Variants of an antibody Fv against an FCD domain-containing protein

The starting design is an antibody Fv that sits against a mostly helical surface of an FCD domain-containing protein from Streptosporangiaceae.

Starting design: VH: QVQLQQSGPRLVRPSQTLSLTCAISGDSVSSTSSAWSWIRQSPSRGLEWLGRTYYKGSWRNYYAVSVKSRITVNPDTSRNQFTLQLNSVTPEDTALYYCARVESVLSFRTDFDYWGQGTLVTVSS VL: QSALTQPASVSGSPGQSITISCTGTSSDDDSMDYVSWYQQHPDKAPKVLLYDVSTYASGVSSRFSGSKSGNTASLTISGLQAEDQADYHCSSGNIDGIVVFGGGTKLTVL

Target: MNMPSRSAIVRRRRTFVHVVLRDLSETGDVTVPPWWADEIQREFGGLSGFLAELSRQWWTAYAAHLDALIELGAGDPAQAWADVTEQMPHLRAVLDSYAGEDALAEAEQRHCDVLRWTTRRDTRRAA

Modelled complex:
Amino acid sequence: MNMPSRSAIVRRRRTFVHVVLRDLSETGDVTVPPWWADEIQREFGGLSGFLAELSRQWWTAYAAHLDALIELGAGDPAQAWADVTEQMPHLRAVLDSYAGEDALAEAEQRHCDVLRWTTRRDTRRAA
Amino acid sequence: QVQLQQSGPRLVRPSQTLSLTCAISGDSVSSTSSAWSWIRQSPSRGLEWLGRTYYKGSWRNYYAVSVKSRITVNPDTSRNQFTLQLNSVTPEDTALYYCARVESVLSFRTDFDYWGQGTLVTVSS
Amino acid sequence: QSALTQPASVSGSPGQSITISCTGTSSDDDSMDYVSWYQQHPDKAPKVLLYDVSTYASGVSSRFSGSKSGNTASLTISGLQAEDQADYHCSSGNIDGIVVFGGGTKLTVL
């Protein structure tokens, strides 16, 4: 009966991510501590869902920034990566700390491949 | 079952420090799932949140802007309680004081599910 | 009260439905997704009814319901009963952990 709208759910999840990342940055953590586990379970169904949302936010921002740089004639993927990393440094650090998680690694590679194909840029971070 | 039991003086003179204690049973003040607040109520100002303390790797404190320069909320893990200290009180600090819990680590949650019994504090000469 | 506006009083007859509003500023849209509602009888501490706009606290009757439109949250009490006569408060929190209450609404059951 009292069901929230889809836009309210999206806003709530973005606010949740912001609060968790701020808490991690204040403590210097790059992995999710146990005290967030129950809240993450409730909001995202678990850590994998939380990481998927972080990845979505990162790649959305990166794609938008790279597109803007291409429009200006300066579409360097490495510069775009550096710029977005400066904008959201702890989000990228948390994602990197979980790079060994198979589902996340596959999702990140898929984001990278799609963006490389659509922009004709090598968006893979140099190894 | 969680229970919050308040104690402290009911009369405080202007310019002195108001001190109240909230003893916790059924939960731990150091629970990483809970945050502990002081809230006061007066006829002219209604309910007014004053501050909170909670533990997440370290003790954290957040205070209302209106009292930030005068307030301290301190946990005491050995006695499983937390205290309010409000310095330099005036008659405008006369109110019914409550301690309360939110069982959430999210800073924007305000569902205070357990409250102390309330302590009416009068600030008067 | 500064940030959340409630009507000072509302009234209704037994069996009717009433709605109490809680309005933030336009900059409070995200915080209005986390509104809590409380019932307070005389000489008692507030009792949380709803949180996250529409989620029931433990043991709360389904006669209470919550909703939100824009920056206004609403508490609806259906099937009004004499024991519903009380003060009702709303609250919100912001991302910095600051908590704000509305000024409160006195419900009279006629």
């Amino acid at each position: 009966m009292n069901m929230p709208s889809r836009s309210a759910i999206v806003r709530r999840r973005r606010t949740f991510v912001h609060v968790v990342l701020r808490d991690l940055s204040e403590t210097g953590d790059v992995t999710v501590p146990p005290w967030w586990a129950d809240e993450i379970q409730r909001e995202f169904g678990g850590l994998s869902g939380f990481l998927a949302e972080l990845s979505r936010q990162w790649w959305t921002a990166y794609a938008a920034h790279l597109d803007a740089l291409i429009e200006l004639g300066a579409g360097d993927p490495a510069q775009a990566w550096a710029d977005v990393t400066e904008q959201m440094p702890h989000l990228r650090a948390v994602l990197d700390s979980y790079a060994g998680e198979d589902a996340l690694a596959e999702a990140e590679q898929r984001h990278c491949d799609v963006l490389r194909w659509t922009t004709r840029r090598d968006t893979r971070r140099a190894a | 079952q969680v229970q919050l039991q308040q104690s402290g003086p009911r009369l405080v003179r202007p310019s002195q420090t108001l001190s109240l204690t909230c003893a916790i049973s059924g939960d731990s003040v150091s629970s990483t799932s809970s945050a502990w607040s002081w809230i006061r109520q007066s006829p002219s100002r209604g309910l007014e949140w004053l501050g909170r303390t909670y533990y997440k790797g370290s003790w954290r404190n957040y205070y209302a802007v209106s009292v930030k320069s005068r307030i301290t909320v301190n946990p005491d893990t050995s006695r499983n309680q937390f205290t309010l200290q409000l310095n330099s009180v005036t008659p405008e600090d006369t109110a019914l004081y409550y301690c309360a819990r939110v069982e959430s680590v999210l800073s924007f949650r305000t569902d205070f599910d357990y409250w102390g019994q309330g302590t009416l504090v009068t600030v008067s000469s | 009260q500064s940030a959340l506006t409630q009507p000072a009083s509302v009234s209704g007859s037994p069996g009717q439905s009433i709605t109490i509003s809680c309005t933030g500023t336009s900059s409070d849209d995200d915080s209005m997704d986390y509104v809590s509602w409380y019932q307070q009888h005389p000489d008692k501490a507030p009792k949380v009814l709803l949180y996250d706009v529409s989620t029931y606290a433990s043991g709360v009757s389904s006669r209470f319901s919550g909703s939100k439109s824009g920056n206004t949250a609403s508490l609806t009490i259906s099937g009004l009963q004499a024991e519903d006569q009380a003060d009702y408060h709303c609250s919100s929190g912001n991302i910095d952990g600051i908590v704000v209450f509305g000024g409160g609404t006195k419900l009279t059951v006629l």

All structures and outcomes here are computed, and none has been tested experimentally. Numbering is sequential along each chain. Binder residues are marked VH or VL, and unmarked residues belong to the target.

At the centre, VH Val105, VH Leu106 and VH Phe108 of CDR-H3 cover a largely nonpolar patch comprising Thr15, Phe16, Val19 and Trp36. The other VH loops reach Trp35, Asp23 and Glu26, while VL aspartates pair with Arg11, Arg22 and Arg42. Each candidate makes one change to the running best, initially this design.

1. What does VH F108Y do in CDR-H3? Prediction: The change is strongly advantageous and is carried forward. The ring stays against Thr15 and Val19 but leaves Phe16. VL Tyr34 moves its hydrogen bond from the Arg12 backbone to Thr15, and VL Ser54 loses one to Asn2. The added hydroxyl has no evident partner, so the benefit may come from a resettling around Thr15.

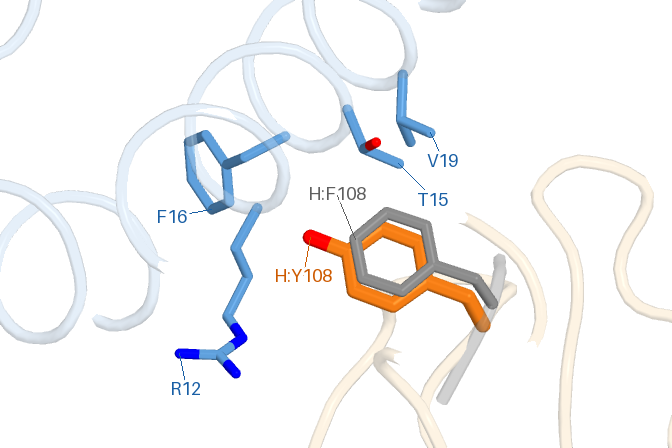
VH F108Y beside Thr15, Phe16 and Val19, with the old side chain gray, the new one orange and target residues blue. These views use one predicted model apiece and draw its polar contacts as dashes; the description keeps to bonds found in a majority of the models.

2. How does VL S54E fare in CDR-L2? Prediction: It is tolerated, leaving the running best unchanged. Serine only grazes Asn2, whereas glutamate makes a backbone hydrogen bond to it and rests against both Asn2 and Pro4. This extra contact near the target's N-terminus brings no apparent gain.

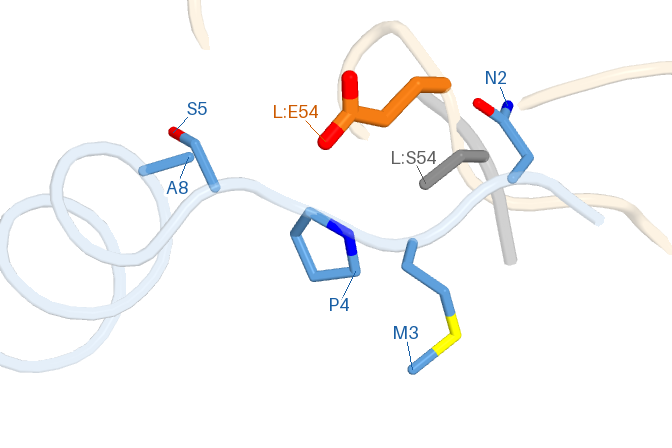
VL S54E with Asn2, Met3 and Pro4.

3. What follows from VH K56L in CDR-H2? Prediction: This candidate is advantageous and becomes the running best. Lysine forms a salt bridge with Asp23 while lying against Trp35 and Trp36. Leucine keeps only the tryptophan contacts, and VH Val105 gains a backbone hydrogen bond to Glu39. A nonpolar side chain probably suits these rings well enough to outweigh the lost charge pair.

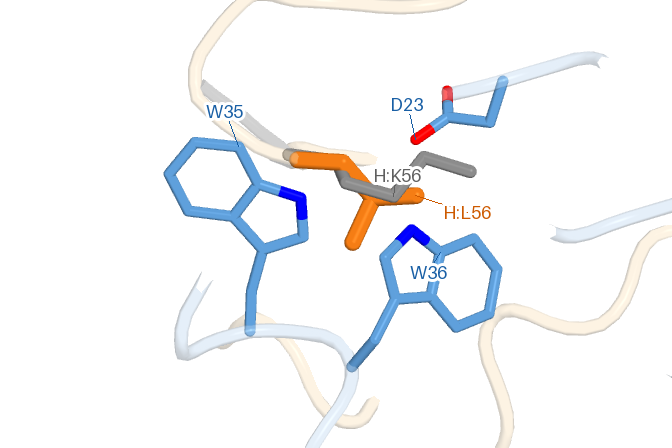
VH K56L with Asp23, Trp35 and Trp36.

4. Does the larger ring of VL Y56W matter in CDR-L2? Prediction: The change is tolerated but not kept. Tryptophan leans on Asn2 just as tyrosine does, and its extra surface finds no new partner.

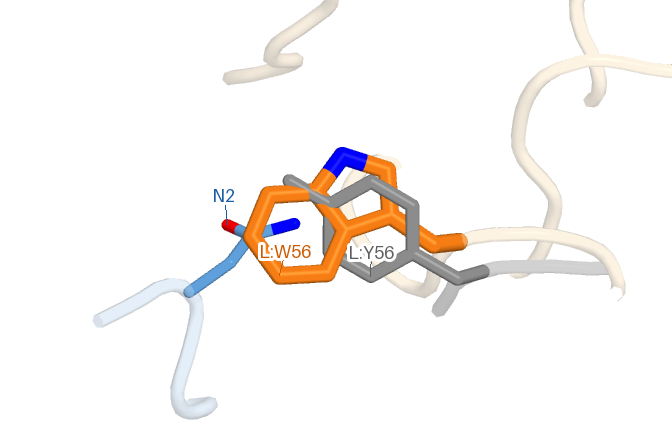
VL Y56W beside Asn2.

5. What happens with VH S104Y in CDR-H3? Prediction: It is severely damaging and is dropped. Serine's hydrogen bond to Glu39 gives way to tyrosine packing against Glu39 and Arg42, with a hydrogen bond to the latter. Meanwhile VH Val105 loses Trp36 and Glu39, and VH Leu106 also loses Glu39. The bulky ring seems to push its neighbours out of place.

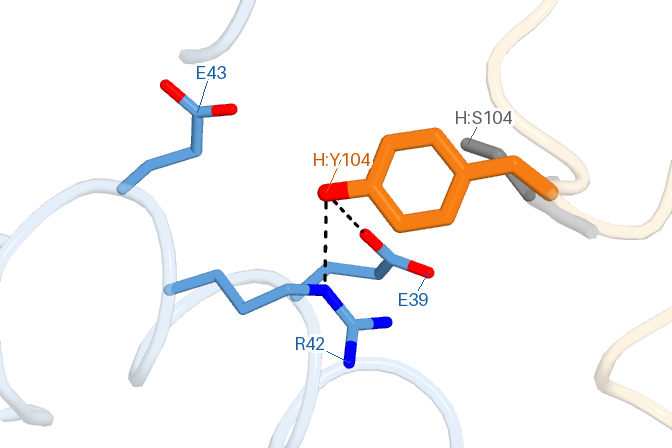
VH S104Y with Glu39, Arg42 and Glu43.

6. What does adding a methyl group through VH G57A do to CDR-H2? Prediction: The effect is damaging, so glycine stays. Glycine brushes Trp35, and alanine brushes Thr27 as well, which hardly explains the result. Elsewhere, hydrogen bonds to Glu39, Thr15 and Asn2 disappear, perhaps outweighing a salt bridge gained between VL Asp30 and Arg11.

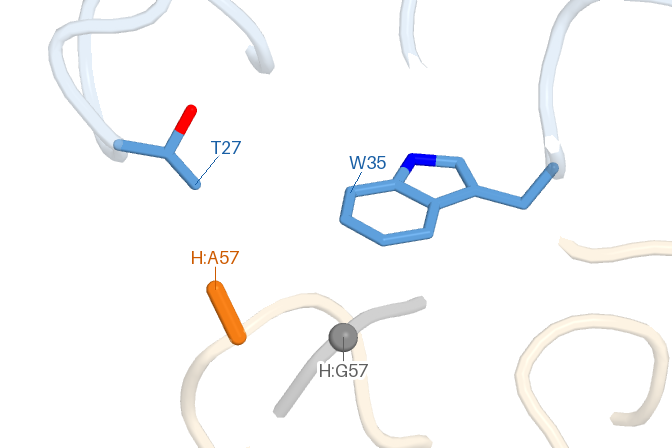
VH G57A with Thr27 and Trp35.

7. How does a positive charge fare in CDR-L2, with VL S54R? Prediction: It is tolerated, without displacing the running best. There, serine has a backbone hydrogen bond to Asn2. Arginine touches Asn2 without that bond, and VL Tyr56 loses its own packing on Asn2, suggesting that these contacts matter little.

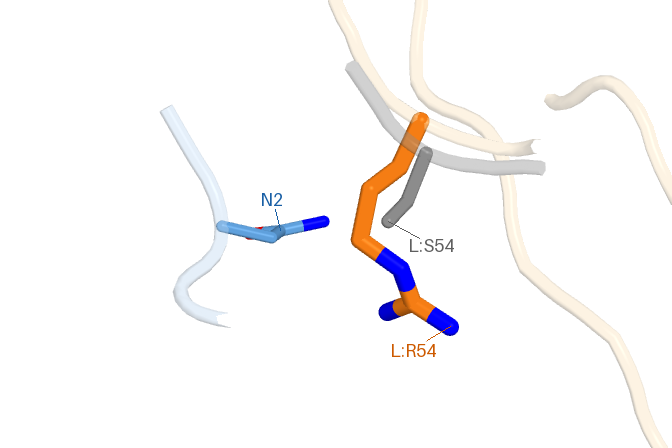
VL S54R beside Asn2.

8. What comes of VH R60K in CDR-H2? Prediction: The swap is neutral, and arginine is retained. A salt bridge to Asp23 is replaced by one to Glu26. With both acids nearby, either basic side chain can apparently find a partner.

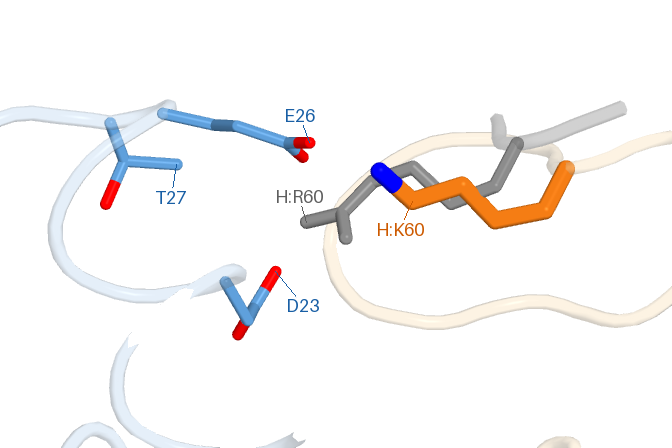
VH R60K with Asp23, Glu26 and Thr27.

9. How does CDR-L3 respond to VL D96I? Prediction: This candidate is damaging and is set aside. Aspartate forms a salt bridge with Arg22, which the uncharged isoleucine scarcely reaches. VH Val105 also loses its backbone hydrogen bond to Glu39. The missing charge pair is the likeliest cause.

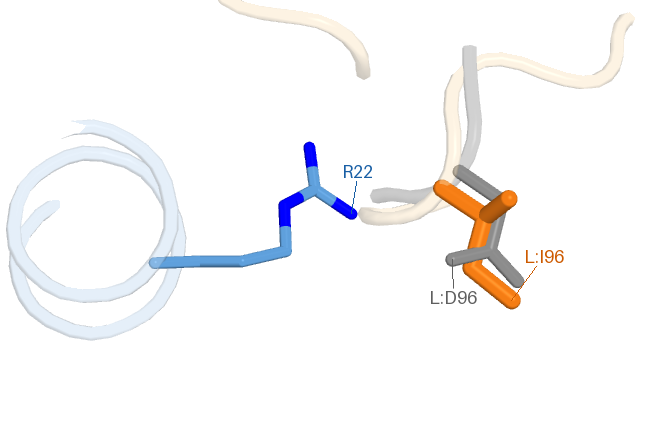
VL D96I beside Arg22.

10. What is the effect of VH S107P in CDR-H3? Prediction: It is advantageous and joins the running best. Serine only skims Val19 and Arg22, while proline settles onto Val19. Its nonpolar ring suits valine and may also steady the loop. The gain comes although VH Arg109 nears the like-charged Arg42, VL Ile95 leaves His18, and VH Tyr108 loses a Phe16 contact that comes and goes between models.

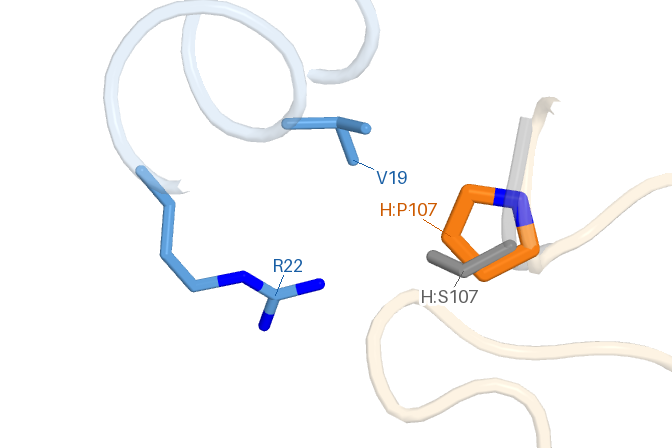
VH S107P with Val19 and Arg22.

11. What about the neighbouring change, VH L106S? Prediction: It is severely damaging, and leucine remains. Leucine spans Phe16, Trp36 and Glu39, but with serine the Fv cannot be placed reliably on the target, so its contacts are unknown. A small polar side chain presumably leaves this aromatic patch unfilled.

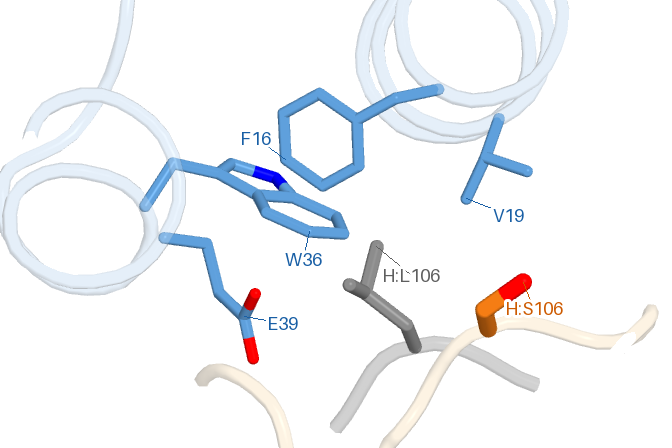
VH L106S with Phe16, Val19, Trp36 and Glu39.

12. How does VH G57N compare in CDR-H2? Prediction: Asparagine is tolerated but not adopted. It lies against Trp35, which glycine hardly meets. Since the smaller alanine is damaging, simple crowding is an unlikely explanation at this position.

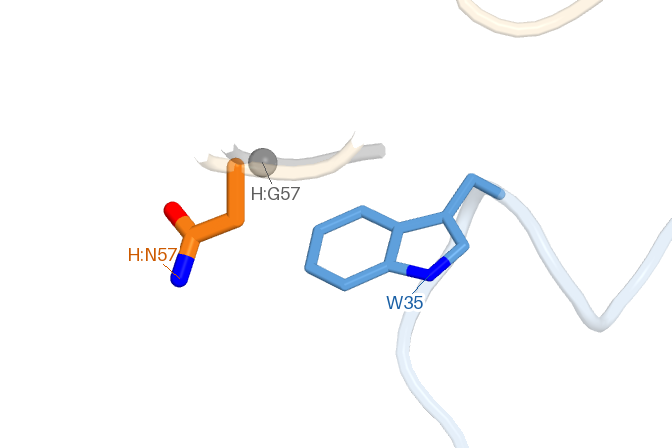
VH G57N beside Trp35.

13. Does VL S54D make a difference in CDR-L2? Prediction: The outcome is neutral, so serine stays. Aspartate gives up the backbone hydrogen bond to Asn2 and only grazes Asn2 and Pro4, while VH Ser33 gains a hydrogen bond to Asp38. This position appears indifferent to charge.

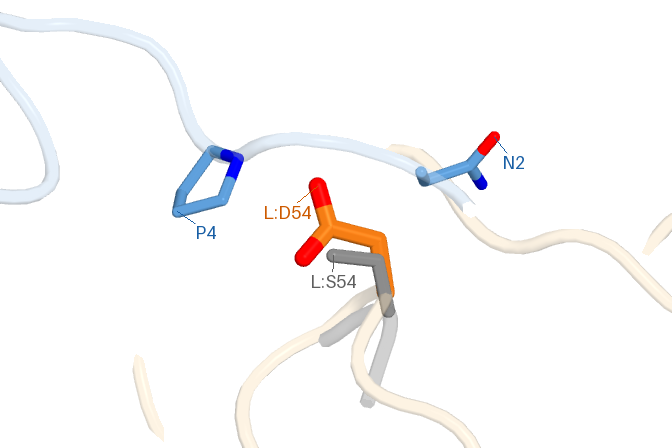
VL S54D with Asn2 and Pro4.

14. What results from VH T32F in CDR-H1? Prediction: It is tolerated, and the running best stands. Phenylalanine rests on Trp35 as threonine does, and VH Ser33 again picks up Asp38. An aromatic partner for the tryptophan seems to offer nothing extra here.

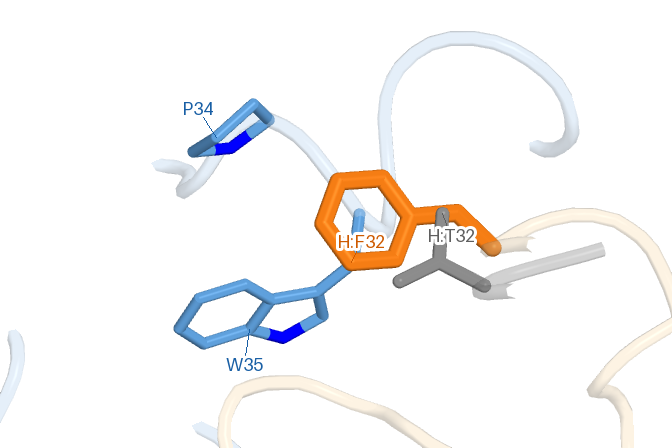
VH T32F with Pro34 and Trp35.

15. What happens when VL Y56Q removes a ring from CDR-L2? Prediction: The change is tolerated, though not carried forward. Tyrosine makes only glancing contact with Asn2 in the running best, and glutamine has no consistent target contact, so there is probably little to lose.

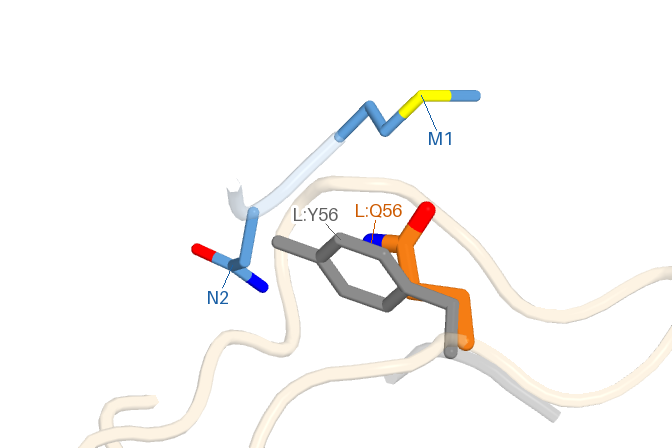
VL Y56Q with Met1 and Asn2.

16. How does VH Y108V fare in CDR-H3? Prediction: Valine is damaging, and tyrosine is kept. Tyrosine covers Thr15 and Val19, whereas valine only just reaches Thr15. The short, branched side chain is probably unable to span these successive turns of the helix.

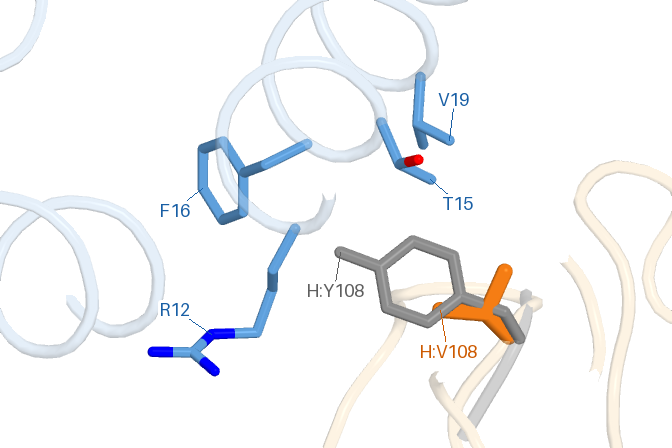
VH Y108V with Arg12, Thr15, Phe16 and Val19.

17. What does VH P107L do in the same loop? Prediction: The change is damaging, so proline stays. Leucine loses the packing against Val19 and merely brushes Arg22. Nonpolar character alone seems insufficient, which points to proline's compact shape or its backbone constraint.

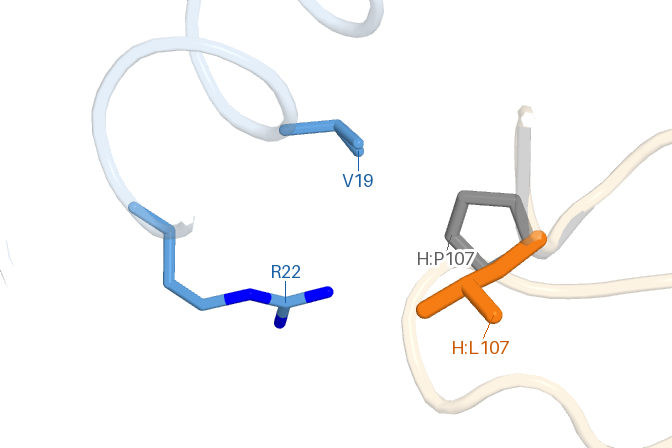
VH P107L with Val19 and Arg22.

The best design overall combines VH K56L/S107P/F108Y. Together these changes are predicted to be strongly advantageous over the start, and the interface is modelled with confidence.

Final design: VH: QVQLQQSGPRLVRPSQTLSLTCAISGDSVSSTSSAWSWIRQSPSRGLEWLGRTYYLGSWRNYYAVSVKSRITVNPDTSRNQFTLQLNSVTPEDTALYYCARVESVLPYRTDFDYWGQGTLVTVSS VL: QSALTQPASVSGSPGQSITISCTGTSSDDDSMDYVSWYQQHPDKAPKVLLYDVSTYASGVSSRFSGSKSGNTASLTISGLQAEDQADYHCSSGNIDGIVVFGGGTKLTVL

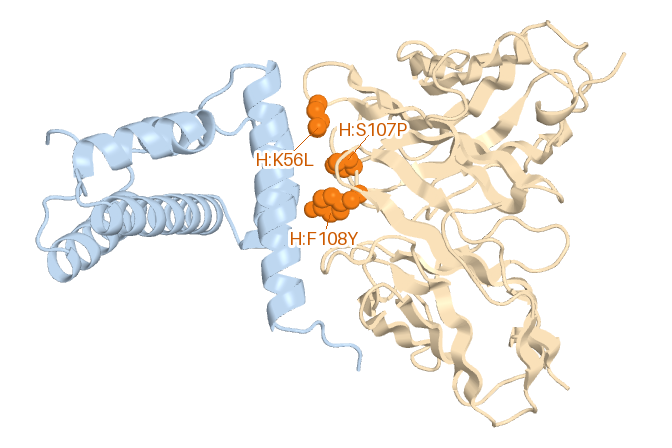
The final complex, with the target pale blue, the binder pale orange and the side chains of VH K56L/S107P/F108Y as orange spheres.

The predictions favor a binder whose CDR-H3 fits the target's helices closely: leucine at VH 106 against Phe16 and Trp36, proline at VH 107 on Val19, tyrosine at VH 108 across Thr15 and Val19, and a small serine at VH 104 to hydrogen bond with Glu39. Around this core, they favor nonpolar leucine at VH 56 against Trp35 and Trp36, and an acid at VL 96 opposite Arg22.

Either arginine or lysine serves at VH 60, and the changes tried at VH 32, VL 54 and VL 56 make little predicted difference. The changes to avoid are a bulky ring at VH 104, small side chains at VH 106 or VH 108, leucine at VH 107, alanine at VH 57 and loss of the charge at VL 96.